Scientist: An arginine on our target, a STAS/SEC14 domain-containing protein from Bacteria candidate phyla, pairs with binder glutamates beside a largely hydrophobic site.

The target sequence is: MAGISFFEHKGKKILYEDYSESTPAQLPGLLAEAKKIITSRPKGSVLALVNISKTKYDRAAVAAMKDFVKDNTPYIKASAIIGMEGITEVVFKGVVAFTGRKNLVVFNDEEKAKDYLAALE

The starting 72-residue minibinder is: DDEEEEYEEFILEAMAIFRAIAEEEEENDEDAMEYMEEKVDEYADRYGFSAEQREAFINLMFIIFIFHPAFQ

Structure prediction before any mutation:
């Protein structure tokens, strides 16, 4: 399935989480699939490429995604988010820079995001 | 030039909204999201945002809320 799957980039196994163009109704199924895969891996091991391009949200979906991120955090080595553009990307980068969460990075270029994840030790 | 100034103003407003949520210790996620929507509406009215611009701003606030460790 193209939505949630592992792929190899420069010898590293990366989990692609494609939420692009998802509606709030579609998100719970995708989140459940991703959680099952992520929590099956060793803690601190998952390299995640997360695509949120044009994802649609409602309050219930946001709450569900927040819980999802919280539950998966112990398993994530690093996350690279793509699909944010223009002012949204710039503002998000500014806010993330002050979070102290060093394993979450935003890119506007999928290849740069993949290269970043593959270069981590 | 004008776009850079707009970015800075958006960042400052977003940070102020999240600071207020953290200081008020909103009881649950629903109350926090309601506050975000109210403040985004106020900002959108002030600057004459279209419906699409308002939606983009609220979605940005939601994405930050999802991923920012202070709210997990």
């Amino acid at each position: 399935m193209a939505g949630i799957s592992f792929f190899e980039h420069k010898g590293k196994k990366i989990l692609y989480e494609d939420y692009s163009e998802s509606t709030p109704a579609q998100l719970p199924g995708l989140l459940a699939e991703a959680k099952k895969i992520i929590t099956s891996r060793p803690k601190g091991s998952v390299l995640a490429l997360v695509n949120i391009s044009k994802t649609k949200y409602d309050r219930a979906a946001v709450a569900a995604m927040k819980d999802f991120v919280k539950d998966n955090t112990p398993y994530i080595k690093a996350s690279a988010i793509i699909g944010m553009e223009g002012i949204t990307e710039v503002v998000f980068k500014g806010v993330v820079a002050f979070t102290g969460r060093k394993n979450l990075v935003v890119f506007n270029d999928e290849e740069k995001a993949k290269d970043y994840l593959a270069a981590l030790e | 030039d004008d776009e850079e100034e707009e970015y800075e103003e958006f960042i400052l407003e977003a940070m102020a909204i999240f600071r207020a949520i953290a200081e008020e210790e909103e009881e649950n996620d629903e109350d926090a999201m309601e506050y975000m929507e109210e403040k985004v509406d106020e900002y959108a009215d002030r600057y004459g945002f279209s419906a699409e611009q308002r939606e983009a701003f609220i979605n940005l606030m939601f994405i930050i809320f999802i991923f920012h460790p202070a709210f997990q």

What holds them together?

Colleague: That arginine is the target's Arg59, met by the binder's second helix. The third helix covers target Tyr57, Val62 and Phe92, and the first reaches Val91. Every structure and binding effect here is computed, not measured. Each variant is compared with the template, the best design so far.

Scientist: Does F10M/A32I/L60T/F71L hurt or help binding?

Colleague: It is predicted to help, and becomes the template. In the third helix, Thr60 gives up leucine's contact with target Phe92 but hydrogen-bonds to Thr88. Binder Leu71 trades a backbone hydrogen bond to target Lys66 for packing against Val96 and Leu104. Binder Met10 keeps target Ile87 but loses Val91, and binder Ile32 makes no lasting contact. No replacement can take the credit alone.

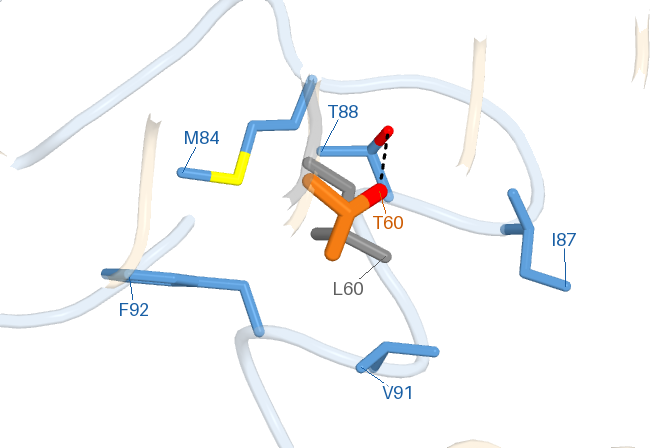
L60T near target Thr88, Val91 and Phe92, with the old side chain gray, the new one orange and target residues blue. Each close-up shows one of several predicted models, with close polar atoms joined by dashes; the text counts only contacts that most of the models share.

Scientist: Would you expect M15I to help the binder engage?

Colleague: No, it should hinder engagement greatly. Both side chains reach from the first helix to target Val95 and Phe98, though branched isoleucine may fit less well than flexible methionine. Elsewhere, binder Asp29 loses its salt bridge to target Lys66.

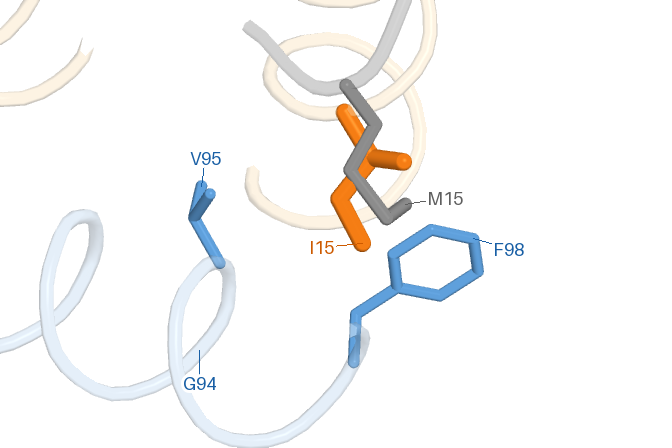
M15I beside target Gly94, Val95 and Phe98.

Scientist: Suppose M33Q is introduced. What happens to binding?

Colleague: It would probably weaken sharply. Met33, in the second helix, lies against target Arg59 and Val62. A polar amide may suit that spot poorly, but this variant's pose is too uncertain to say what glutamine touches.

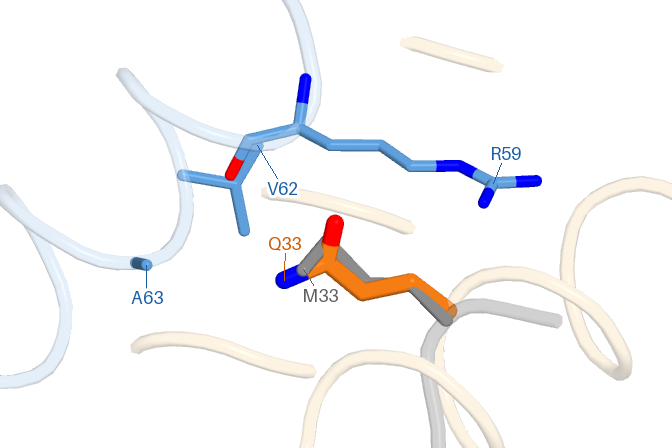
M33Q beside target Arg59, Val62 and Ala63.

Scientist: After M10H/R19F/T60L/A70Q, does binding go down?

Colleague: Yes, predicted binding goes down. Binder His10 loses target Ile87, Gln70 loses the backbone hydrogen bond to target Arg101, and Leu60 exchanges the bond to target Thr88 for hydrophobic contacts. Binder Phe19 gains target Phe98. The whole binder also shifts, so the cause is hard to assign.

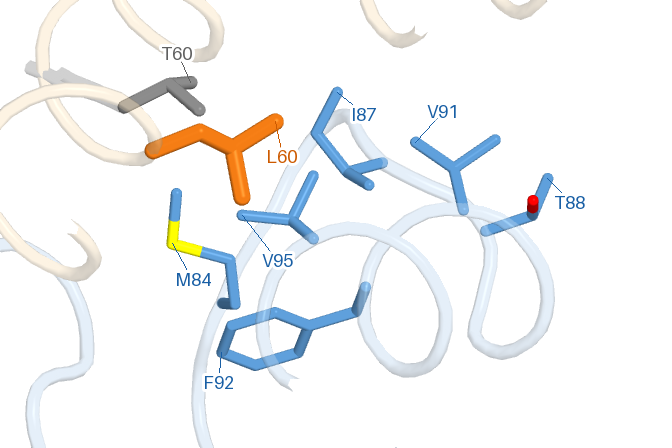
T60L among target Met84, Ile87, Thr88, Phe92 and Val95.

Scientist: Does Q72S hurt or help?

Colleague: Neither, by prediction, so the template stays. The binder's last residue swaps a backbone hydrogen bond to target Arg101 for contact with Lys70. Perhaps a loose chain end can settle either way.

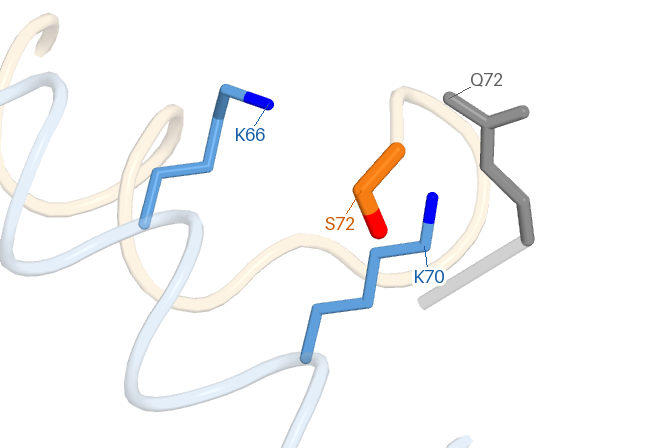
Q72S near target Lys66 and Lys70, with the old binder laid onto the new pose.

Scientist: Should R19E help the binder engage the target?

Colleague: No, engagement is expected to suffer badly. Neither side chain at this first-helix position holds a target contact, so the effect looks indirect, possibly through the charge reversal. Binder Glu37 loses its salt bridge to target Arg59, and Thr60 its hydrogen bond to target Thr88.

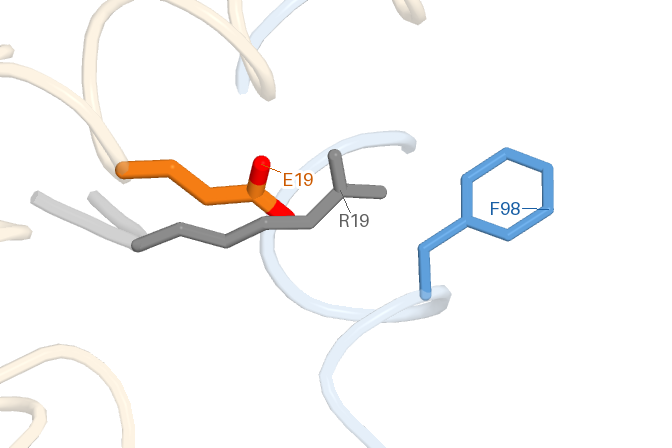
R19E with target Phe98.

Scientist: What would happen with I11H/E30L/E34Q/T60S?

Colleague: Binding would probably weaken. In the first helix, His11 keeps target Gly94 but loses Val91. In the second, Leu30 touches target Arg59 but cannot form glutamate's salt bridge, while position 34 still only grazes it. Binder Ser60 preserves threonine's contacts. The lost charge pair is a plausible cause, but it isn't isolated.

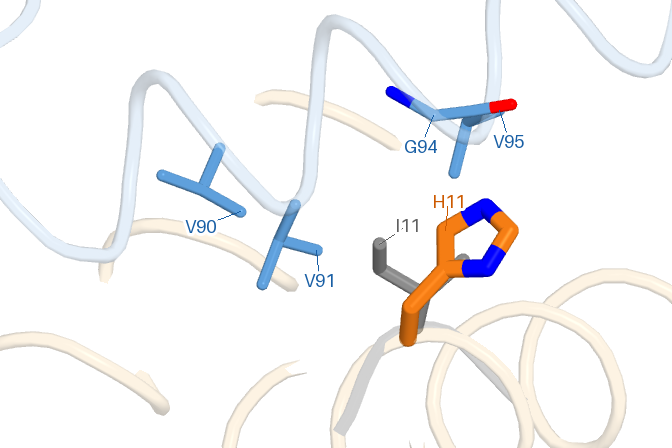
I11H beside target Val90, Val91, Gly94 and Val95.

Scientist: Does binding drop after F62L?

Colleague: Yes, the predicted drop is large. In the third helix, leucine still meets target Val62 and adds Tyr57, while binder Ile63 loses that tyrosine. The contacts hardly explain so large an effect; the aromatic ring may fill space that leucine cannot.

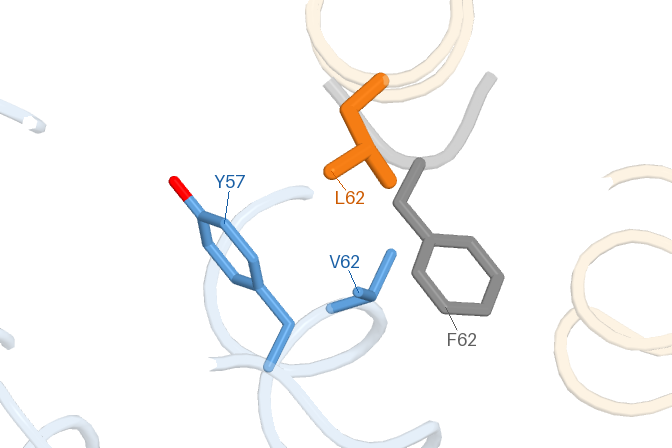
F62L beside target Tyr57 and Val62.

Scientist: Tell me whether R19A/M33L/T60I/F65Y hurts or helps.

Colleague: It hurts modelled binding severely. Binder Ile60 lacks the hydroxyl that bonded to target Thr88, and Leu33 loses target Val62. Binder Ala19 gains target Phe98, and Tyr65 hydrogen-bonds to target Lys66. The binder also moves, rearranging its first helix's contacts, so no single replacement can be blamed.

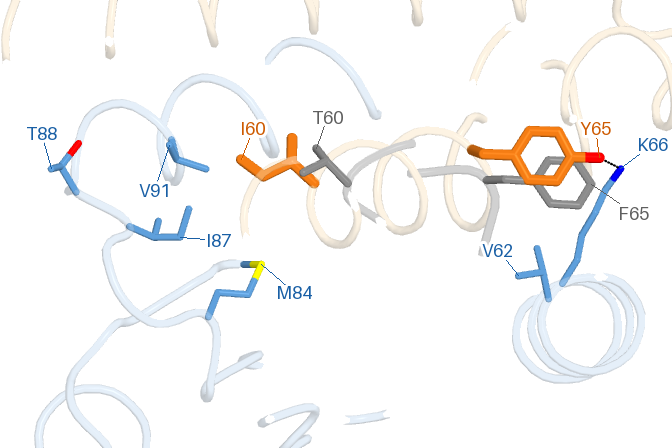
T60I/F65Y with target Val62, Lys66, Ile87, Thr88 and Val91.

Scientist: Would you expect F65Y alone to help?

Colleague: Yes, it should help, and this variant becomes the template. In the third helix, Phe65 touches target Val62 and Lys66, whereas tyrosine keeps only Lys66. Its hydroxyl may suit the lysine's polar surroundings, but no hydrogen bond appears here, so the contacts leave the gain unexplained. A useful replacement can evidently hide in a losing combination.

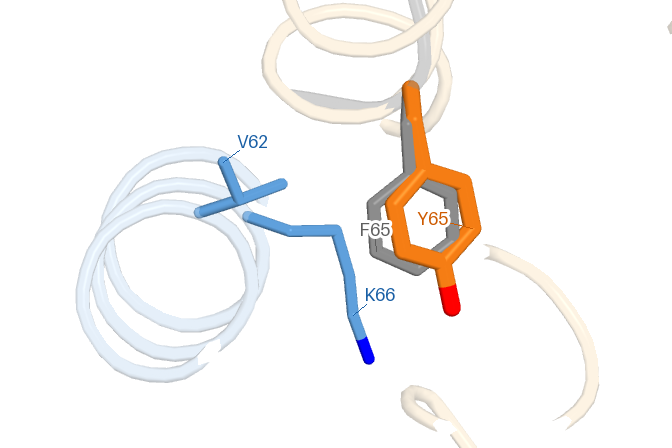
F65Y beside target Val62 and Lys66.

Scientist: Suppose M33L goes in by itself. What then?

Colleague: Probably little change, and the template keeps methionine. Leucine lies against target Arg59 and Val62 just as methionine does. Given the glutamine result, hydrophobic character seems to matter more here than exact shape.

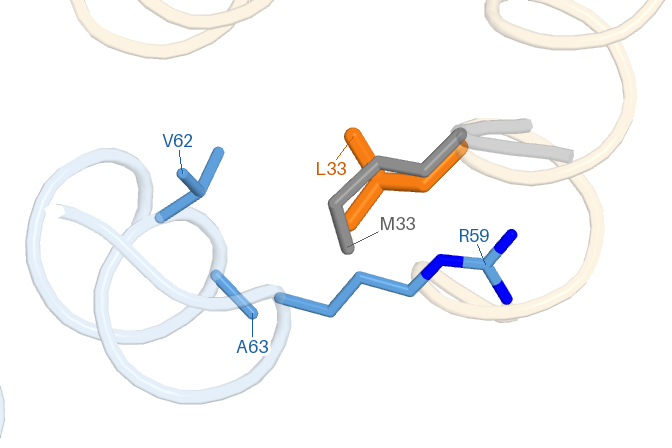
M33L beside target Arg59, Val62 and Ala63.

Scientist: After I11T, does binding go down?

Colleague: No, it is predicted to stay level, and the template is unchanged. The smaller threonine keeps target Gly94 but loses Val91 and Phe98, suggesting that those first-helix contacts contribute little.

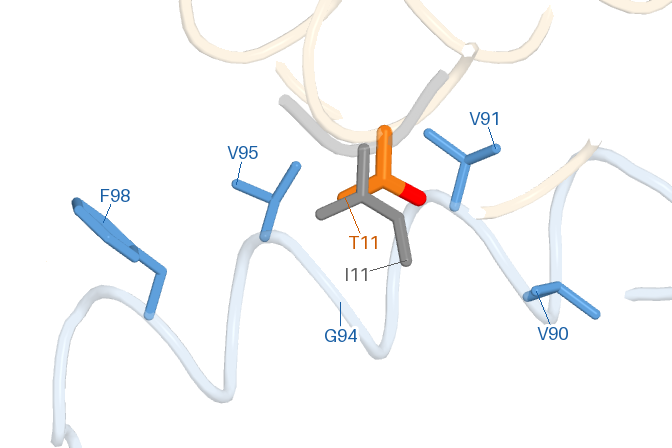
I11T among target Val91, Gly94 and Phe98.

Scientist: Does L12S help binding or hurt it?

Colleague: It hurts, in the prediction. Leu12 in the first helix only brushes target Phe98, and serine has no stable contact. Binder His68 also loses target Lys66. These changes are small, so serine's weaker preference for helices may be involved.

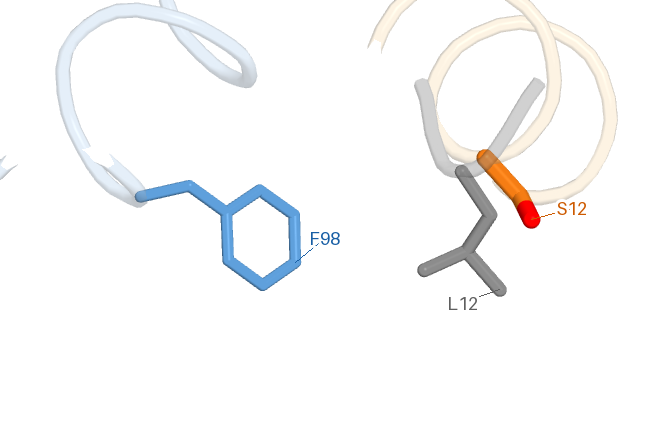
L12S with target Phe98.

Scientist: Would F62V be expected to improve engagement?

Colleague: No, it should hinder it greatly. The binder's new valine touches target Tyr57 as well as the target's own Val62, while more distant contacts fall away, including binder Leu71 with target Leu104. As with leucine, a smaller aliphatic group seems a poor substitute for the ring.

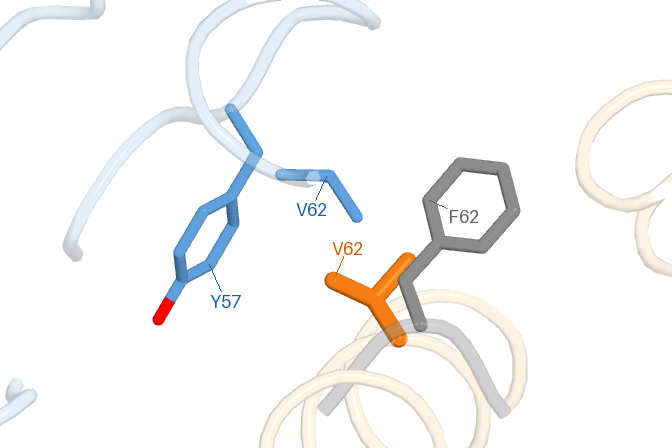
F62V beside target Tyr57 and Val62.

Scientist: If I66V is introduced, what happens to binding?

Colleague: It would probably weaken. Ile66 in the third helix rests against target Tyr57, Val62 and Met65. Valine, one carbon smaller, no longer reaches Tyr57, which likely loosens the packing.

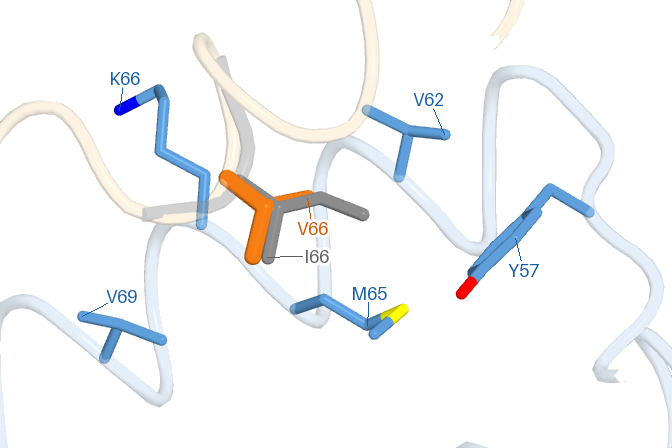
I66V among target Tyr57, Val62 and Met65.

Scientist: Does binding fall with A56Q?

Colleague: No, computed binding holds about level. Ala56 in the third helix just skims target Ile87 and Thr88. The longer glutamine settles against Ile87 without evident benefit, and isn't kept.

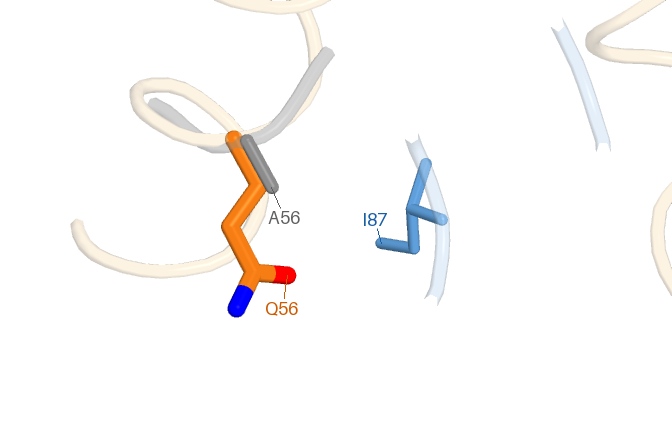
A56Q beside target Ile87.

Scientist: Which design is best overall?

Colleague: The one carrying F10M/A32I/L60T/F65Y/F71L. It is predicted to bind far better than the start, with a confidently modelled interface.

Its sequence is: DDEEEEYEEMILEAMAIFRAIAEEEEENDEDIMEYMEEKVDEYADRYGFSAEQREAFINTMFIIYIFHPALQ

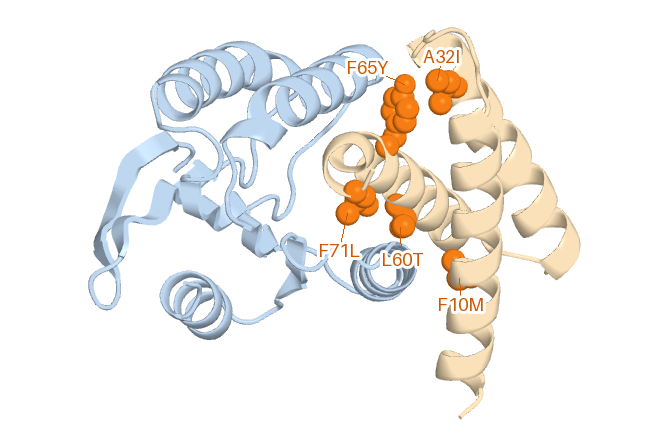
The final complex, with the target pale blue, the binder pale orange and side chains that differ from the start as orange spheres.

Scientist: So what does this target want from a binder?

Colleague: The predictions favor a bulky hydrophobic face on the third helix: aromatic Phe62 against target Val62, and Ile66 reaching target Tyr57. Binder Ile63, Ile64 and Phe67 cover target Phe92, though no variant probes them. Tyrosine is preferred at binder position 65, beside target Lys66. Thr60, bonded to target Thr88, and Leu71, against target Val96 and Leu104, are supported only as part of a group.

On the other helices, they favor Met15 against target Val95 and Phe98, and methionine or leucine at position 33, where binder Glu30 and Glu37 pair with target Arg59 on either side. Binder positions 11, 56 and 72 look more tolerant. The predictions argue against shrinking binder residues 62 or 66, and against serine at 12, isoleucine at 15, glutamate at 19 or glutamine at 33.